Side-chain swaps in a minibinder against a PqqD family chaperone

Our target was a PqqD family peptide modification chaperone from Sphingomonadales.

Target sequence: MDKNAKVETSDDVVSRSVGGEAVLLNLSSGTYFGLNEVGSAIWELLDKQSLNLAGICDQIEEEFDVTRDQLESDVAALVEKLLENDLLITSSDA

Starting binder sequence: MSEKTKRRIKTLKKLLKLFDEDFEEVREEYVKLIGGDPDYNSEENLIKFAKKYKKPMKELAEEALEKLLN

Predicted structure:
């Protein structure tokens, strides 16, 4: 995965917030995916705009009490998994 | 109506029919519905996910279908 590539939510995905977490449904595959509180915040951010990993971290860093290094690791892992499940797509306008 | 929209409606109707069934009778189908969240990497954890989120899962599918049908 290119660290500088921007990502955005897929148009195939619908979501619902549940107690600070989220449930996603991929309409193309018919599968569900769960997001914890941090993942839900990231999802909501990407639903409004496309960002690269650094941009996601910049926006999220103040909401959670974590080091930047830990946040970068967690965000990269989550984004990779969401891309693998076709929940995020790379933005061609990045 | 587009073919993409037709497929989404078919998928959503199939999901909603599944939620009307007794959970224990369709347990394995529920496991197949849940994507690869690391915290849900075993059958037991996927069942726990399904039990926790069954209501919002059903509501999400109902809402999405209603939107597509107008």
């Amino acid at each position: 995965m290119d660290k500088n590539a921007k990502v955005e939510t897929s148009d195939d995905v619908v979501s619902r917030s549940v107690g600070g977490e989220a449930v996603l449904l991929n309409l193309s595959s018919g599968t569900y995916f769960g997001l914890n509180e941090v993942g839900s915040a990231i999802w909501e951010l990407l639903d409004k705009q496309s960002l690269n990993l650094a941009g996601i971290c910049d926006q999220i860093e103040e909401e959670f009490d974590v080091t930047r290094d830990q946040l970068e690791s967690d965000v990269a892992a989550l984004v990779e998994k969401l891309l693998e499940n076709d929940l995020l797509i790379t933005s061609s306008d990045a | 109506m587009s073919e993409k929209t037709k497929r989404r409606i078919k998928t959503l109707k199939k999901l909603l029919k599944l939620f009307d069934e007794d959970f224990e009778e369709v347990r394995e189908e529920y496991v197949k519905l849940i994507g690869g969240d690391p915290d849900y990497n075993s059958e037991e954890n996927l069942i726990k996910f399904a039990k926790k989120y069954k209501k919002p899962m059903k509501e999400l599918a109902e809402e999405a279908l209603e939107k597509l049908l107008n």

Every structure, and every verdict on whether a swap strengthened, weakened or preserved binding, came from computation rather than measurement.

We began with R8M/L60F. The binder's R8, on helix 1, formed a salt bridge with target D12, hydrogen-bonded to the D11 backbone and touched L27. Its L60, on helix 3, lay against target V14, S15, V23 and L25. Relative to the starting design, this candidate probably bound far worse. M8 kept only nonpolar contacts, while F60 traded target V23 for R16. Either the lost charge or the bulkier ring could have been responsible, and the start remained our working design.

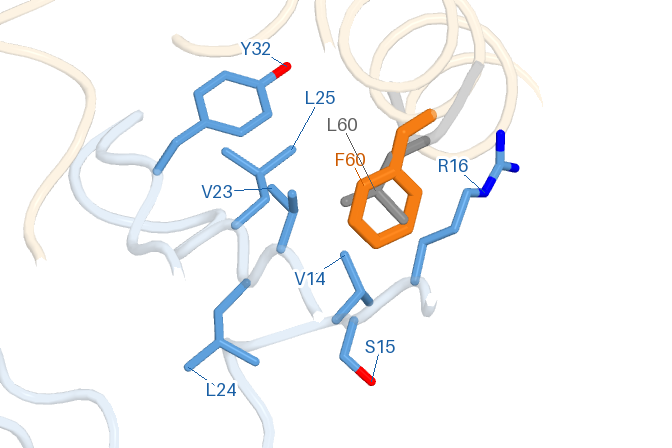
L60F is shown near target V14, R16, V23 and L25, with the old side chain gray, the new one orange and target residues blue. Each close-up shows one of several predicted models, with close polar atoms joined by dashes; the text follows the consensus of the predictions, so the two can differ.

Next came P56V/A61M, both on helix 3. P56 rested on target V18, and A61 grazed target L25 and Y32. With these swaps, the complex was predicted to form far less readily. No reliable pose emerged. Methionine may have crowded a space suited to alanine, although the swaps were not tested apart.

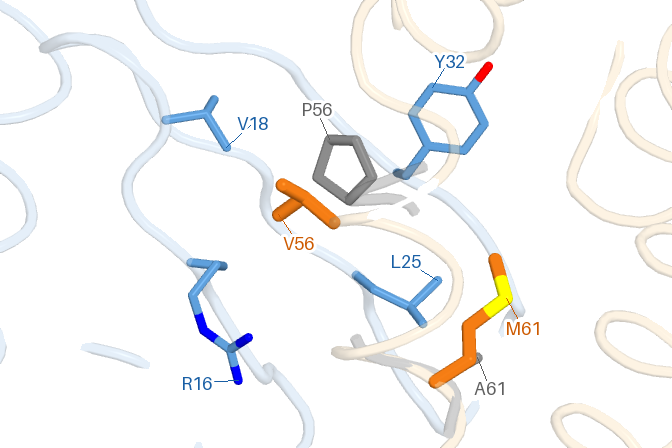
P56V/A61M is shown beside target R16, V18, L25 and Y32.

In L12F/F19Y/G36L/P56K, the binder's L12, F19 and P56 had touched target L27, Y32 and V18 respectively, while its loop residue G36 skimmed target F33 and N85. The modelled interface afterward was far less stable. The binder had no convincing placement, and with every side chain enlarged, crowding was one possible cause.

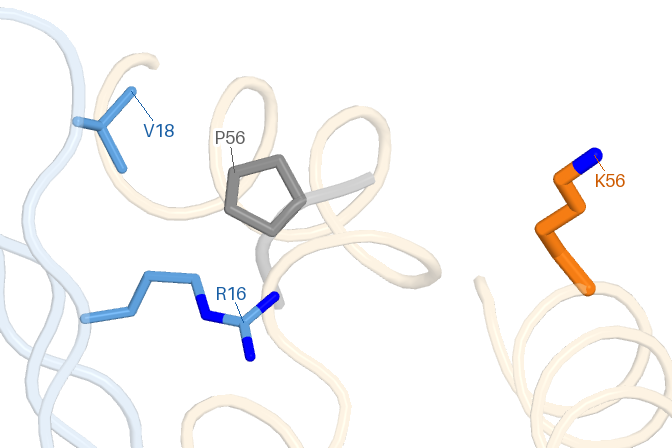
P56K is overlaid on the earlier design's pose, near target R16 and V18.

The fourth candidate was G36L/Y53N. G36 had only that faint loop contact, while Y53, on helix 3, lay against target V18 and V23 and hydrogen-bonded to E21. In silico, the pair raised affinity for the target. N53 kept only the V23 contact, L36 brushed target F33, G34 and K81, and binder F49 now reached V23 too. A smaller residue at 53 may have let helix 3 settle differently, but neither swap could take sole credit. Both entered the working design.

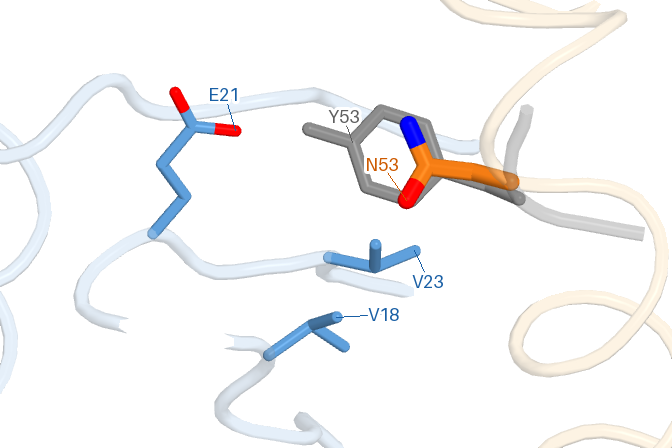
Y53N is shown with target V18, E21 and V23.

Then came L33N/E59Q. The binder's strand residue L33 paired backbone to backbone with target Y32, and its E59, on helix 3, formed a salt bridge with target R16. Predicted binding was on par with the working design. N33 only grazed target G34, Q59 hydrogen-bonded to R16, and binder F49 picked up target F33. A neutral partner for the arginine apparently sufficed in this setting, but neither swap was kept.

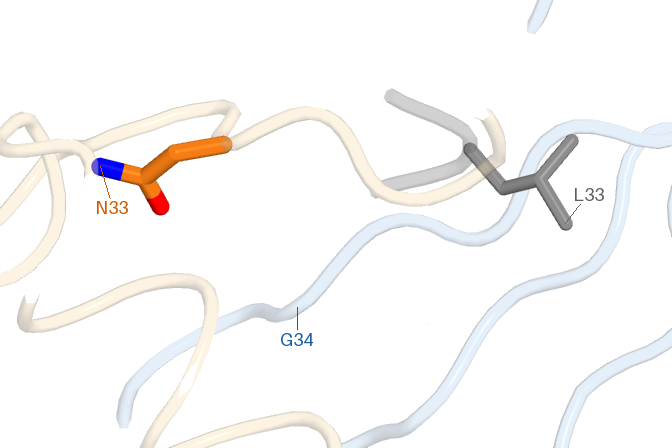
L33N is shown near target G34, with the old binder laid onto the new pose.

D37I/F49L/M57K/E63W changed a loop aspartate lying lightly against target F33, N36 and L78, along with part of helix 3. There, F49 touched target V23 and G34, M57 held target Y32 through packing and a backbone hydrogen bond, and E63 paired with target R16. The change seemed to hurt predicted binding badly. No trustworthy pose remained, though putting a charge in place of a packed methionine could have been costly.

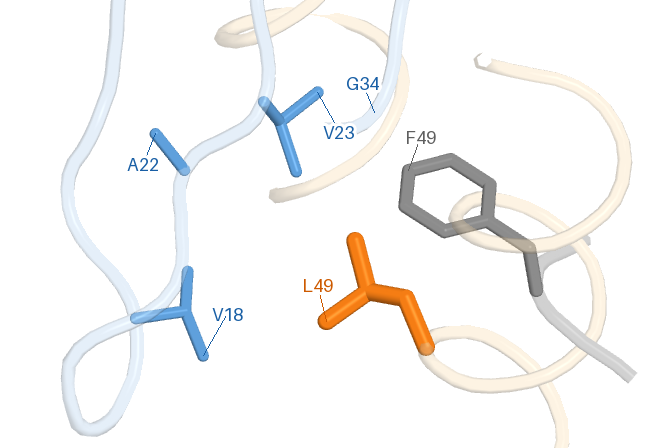
F49L is overlaid on the earlier pose, beside target V18, A22, V23 and G34.

The seventh candidate was F19M/L36F/P38K/L60N. F19 touched target Y32, the binder's loop residues L36 and P38 lay by target K81, and L60 covered the patch around target V14 and V23. Compared with the working design, it probably bound far worse. Its placement was uncertain. Asparagine may have suited that greasy patch poorly, and the new lysine may have repelled K81.

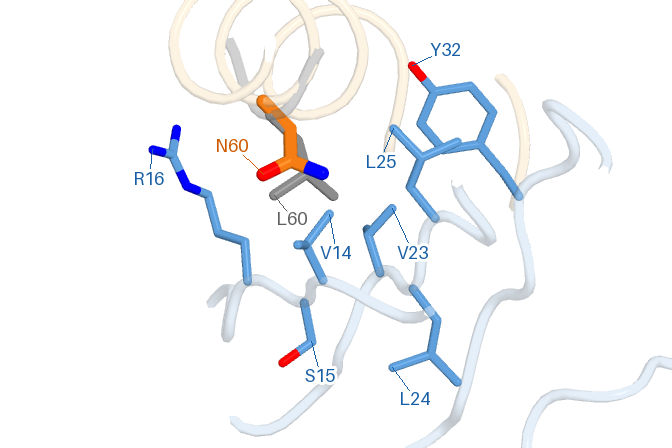
L60N is overlaid on the earlier pose, among target V14, S15, V23 and L25.

In R8L/F49L/P56A/A64Y, R8 had paired with target D12, F49 had touched target V23 and G34, P56 had rested on target V18, and A64 had just reached target L27. After these swaps, the modelled complex formed far less readily. There was no dependable structure to inspect, but losing a salt bridge while trimming hydrophobic side chains offered a plausible explanation.

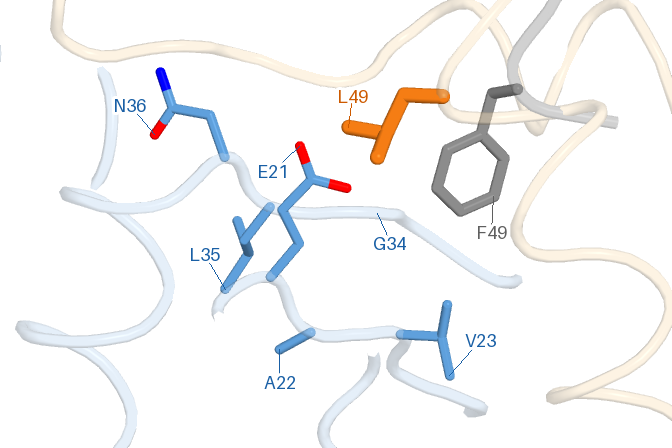
F49L is shown with target E21, V23, G34 and N36.

L36G/L60N restored glycine where L36 brushed target F33, G34 and K81, and again replaced the leucine lying on target V14, S15, V23 and L25. The resulting interface was predicted to be far less stable. The binder found no clear pose. Since the starting design had docked with G36, suspicion fell more on the loss of hydrophobic packing at 60.

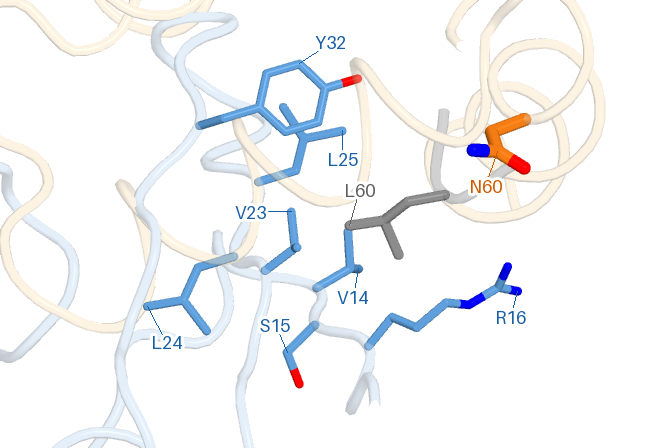
L60N is superimposed on the earlier pose, facing target V14, R16, V23 and L25.

The tenth candidate, R8M/L60D, replaced that same leucine and the arginine that met target D12 and L27. By computation, it lowered affinity sharply. New contacts could not be assigned. Burying aspartate against valines and leucine would mean stripping water from a charge, a likely penalty, though the lost salt bridge may also have mattered.

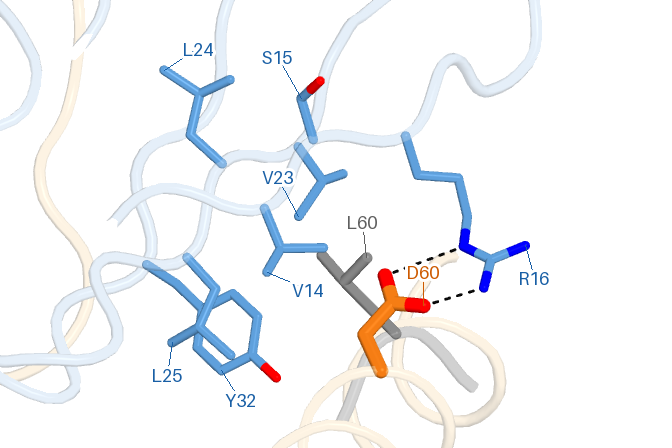
L60D is shown among target V14, S15, V23 and L25.

Next was K4Y/F49Y. K4, on helix 1, formed a salt bridge with target D12, and F49 sat against target V23 and G34. This binder was expected to be much looser than the working design. Without a credible pose, we could only infer that D12 missed the lysine, or that the added hydroxyl at 49 fitted poorly in a close, nonpolar contact.

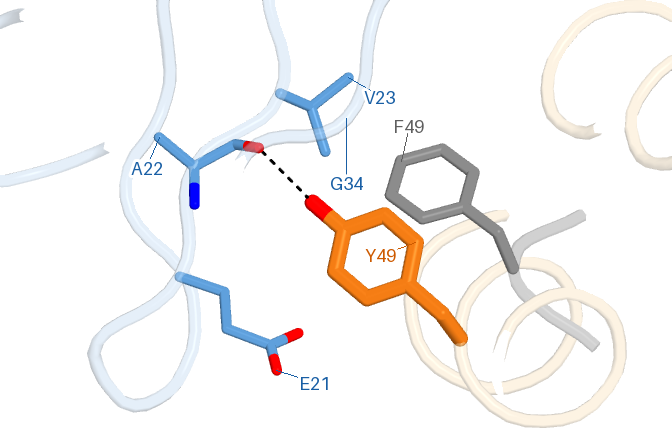
F49Y is shown beside target E21, A22, V23 and G34.

In Y40S/F49K/N53M/E59Y, the binder's loop residue Y40 had leaned on target N36, its F49 and N53 on target V23, and its E59 had paired with target R16. The combination appeared to do great harm to predicted binding. The complex had no well-defined arrangement. Lysine seemed a poor substitute for the ring at 49, but its effect could not be separated from the rest.

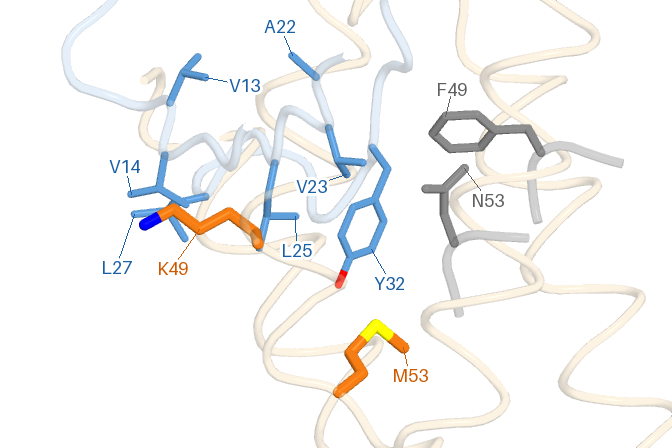
F49K/N53M is overlaid on the earlier pose, with target V14, A22, V23, L25 and Y32.

Then came L15F/D37L/M57E/E63L. L15, on helix 1, touched target L25, G30 and Y32, and binder M57 shared that tyrosine. D37 skimmed target F33, N36 and L78, while E63 paired with target R16. Against the working design, this candidate probably bound far worse. It could not be placed reliably. Added bulk and charge around Y32 may have disrupted the packing there.

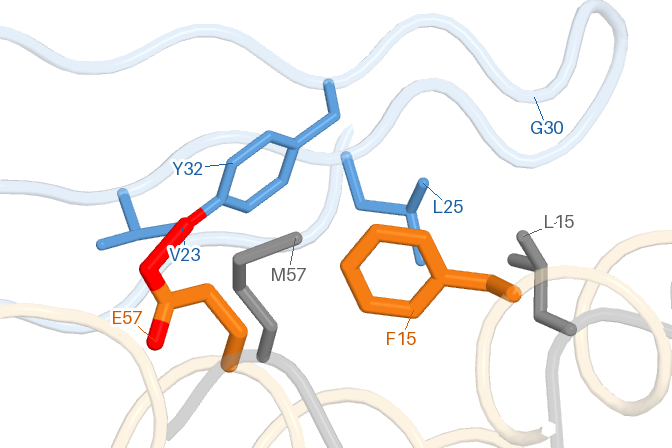
L15F/M57E is shown around target V23, L25, G30 and Y32.

The fourteenth candidate was R8Y/T11I/Y30N/E63Q. R8 and E63 formed salt bridges with target D12 and R16 respectively, T11 on helix 1 grazed target L27 and G30, and the binder's loop residue Y30 had no lasting contact. With these swaps, the complex was predicted to form more readily.

Y8 hydrogen-bonded to target D12 and lay against L27 and S28, I11 stayed peripheral, and Q63 hydrogen-bonded to target R16. N30 now bonded to the backbones of target G30 and Y32. Elsewhere, binder L36 settled against target A77 and K81, and binder Y40 bonded to the backbone of target L35. Longer pairing along the target's strand was a plausible reason, though no swap was isolated. All four entered the working design.

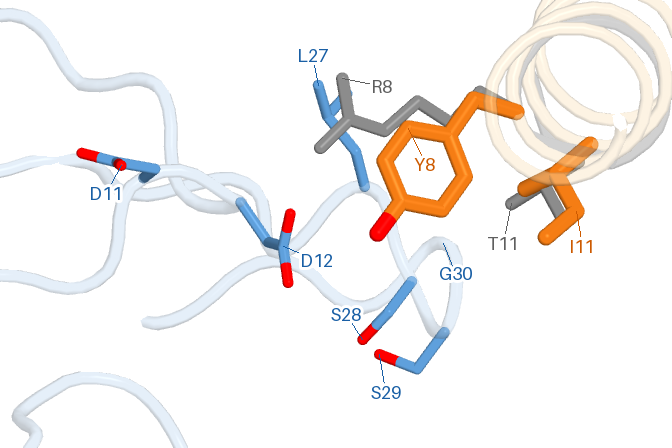
R8Y/T11I is shown near target D12, L27, S28 and G30.

R27Y/Q63E changed R27, on helix 2, which made no persistent contact, and Q63, which hydrogen-bonded to target R16. The modelled interface was about as stable as before. Y27 did not engage the target either, and E63 regained the salt bridge. This suggested that the arginine accepted either an amide or a carboxylate. The working design stayed unchanged.

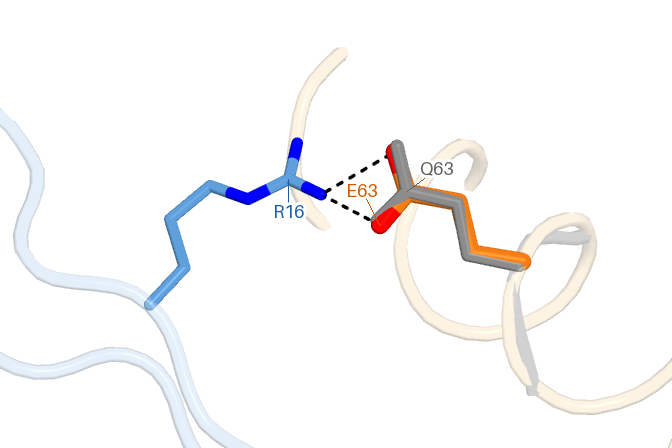
Q63E is shown beside target R16.

In L15F/F19W/E59D/Q63Y, the binder's L15 and F19 had both rested on target Y32, while its E59 and Q63 engaged target R16. In silico, the swaps lowered affinity greatly. The larger rings still touched Y32 and D59 kept the salt bridge, but Y63 lost steady contact and binder N30 lost its bond to target G30. Extra bulk around Y32 may have disturbed the neighbouring strand pairing.

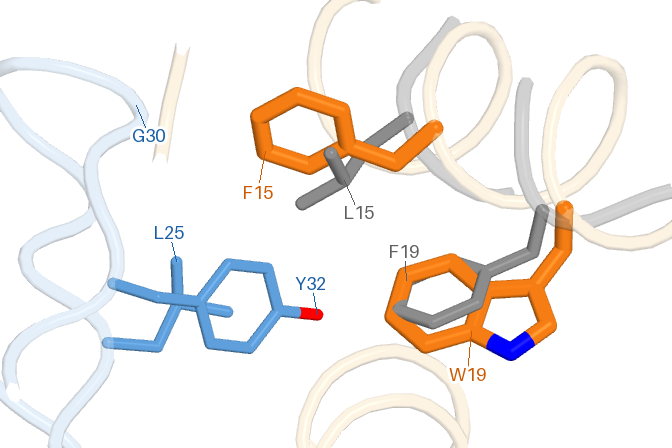
L15F/F19W is shown with target L25, G30 and Y32.

L15W/K32T replaced the same leucine on target Y32, along with the binder's strand residue K32, which lay against target T31 and F33 and paired with the backbones of Y32 and G34. Predicted binding was much looser than for the working design. T32 kept the backbone pairing but lost target T31. W15 bonded to the backbone of target G30, while binder N30 lost its bond there. Binder I34 and L36 also let go of target N85 and A77 respectively, though other contacts appeared. Crowding at 15 again seemed possible, as did a cost from the shorter side chain at 32.

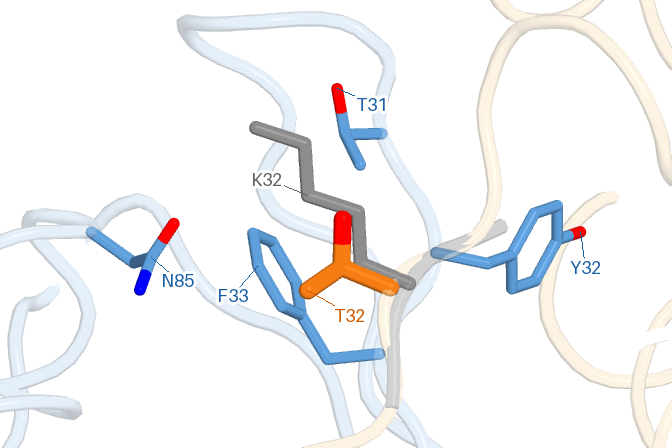
K32T is shown near target T31, Y32, F33 and N85.

The next candidate was Y8R/L36S/Y40F/P56V. Y8 met target D12, L27 and S28, and L36 lay along the target helix at D74, A77, L78 and K81. Y40 bonded to the backbones of target L35 and N36, and P56 touched target V18. The change seemed to do essentially nothing to predicted binding. R8 restored the D12 salt bridge, S36 kept D74 and L78, F40 retained its packing without the hydrogen bonds, and V56 shifted to target R16 and V23. Binder G35 gained a backbone hydrogen bond to target K81. Gains and losses may have cancelled, and the swaps were not kept.

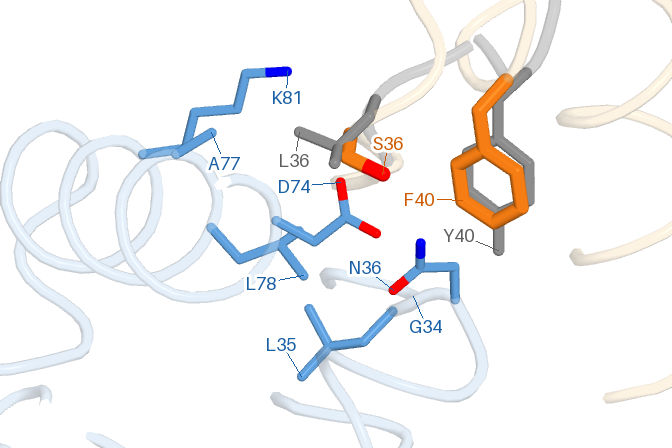
L36S/Y40F is shown with target L35, N36, D74, A77, L78 and K81.

The best design overall was therefore the fourteenth candidate, carrying R8Y/T11I/Y30N/G36L/Y53N/E63Q. It had a confidently modelled interface and was predicted to bind far better than the start.

Final binder sequence: MSEKTKRYIKILKKLLKLFDEDFEEVREENVKLIGLDPDYNSEENLIKFAKKNKKPMKELAEQALEKLLN

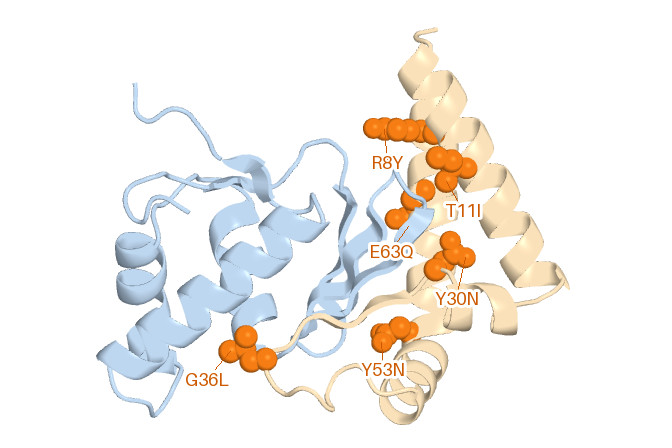
The whole final complex is shown with the target pale blue, the binder pale orange and the side chains that differ from the start as orange spheres.

So what did this target want? The predictions favored a binder whose N30, K32 and I34 paired with the target backbone from G30 to N36, with hydrophobic packing alongside. That meant binder L15, F19 and M57 around target Y32, binder F49 and L60 around target V23, and binder I34 and L36 against the target helix bearing K81. At the rim, they favored complementary charges or hydrogen bonds: binder K4 and tyrosine or arginine at 8 for target D12, binder K52 for target E21, and glutamate or glutamine at 59 and 63 for target R16. Binder positions 36, 40 and 56 tolerated some variation.

The predictions argued against large aromatics at binder position 15, a charge at 57, and replacing F49 or L60, whether with polar residues or with the differently shaped hydrophobic ones tried. Those swaps always came with others, so each warning rested on a recurring pattern rather than an isolated test.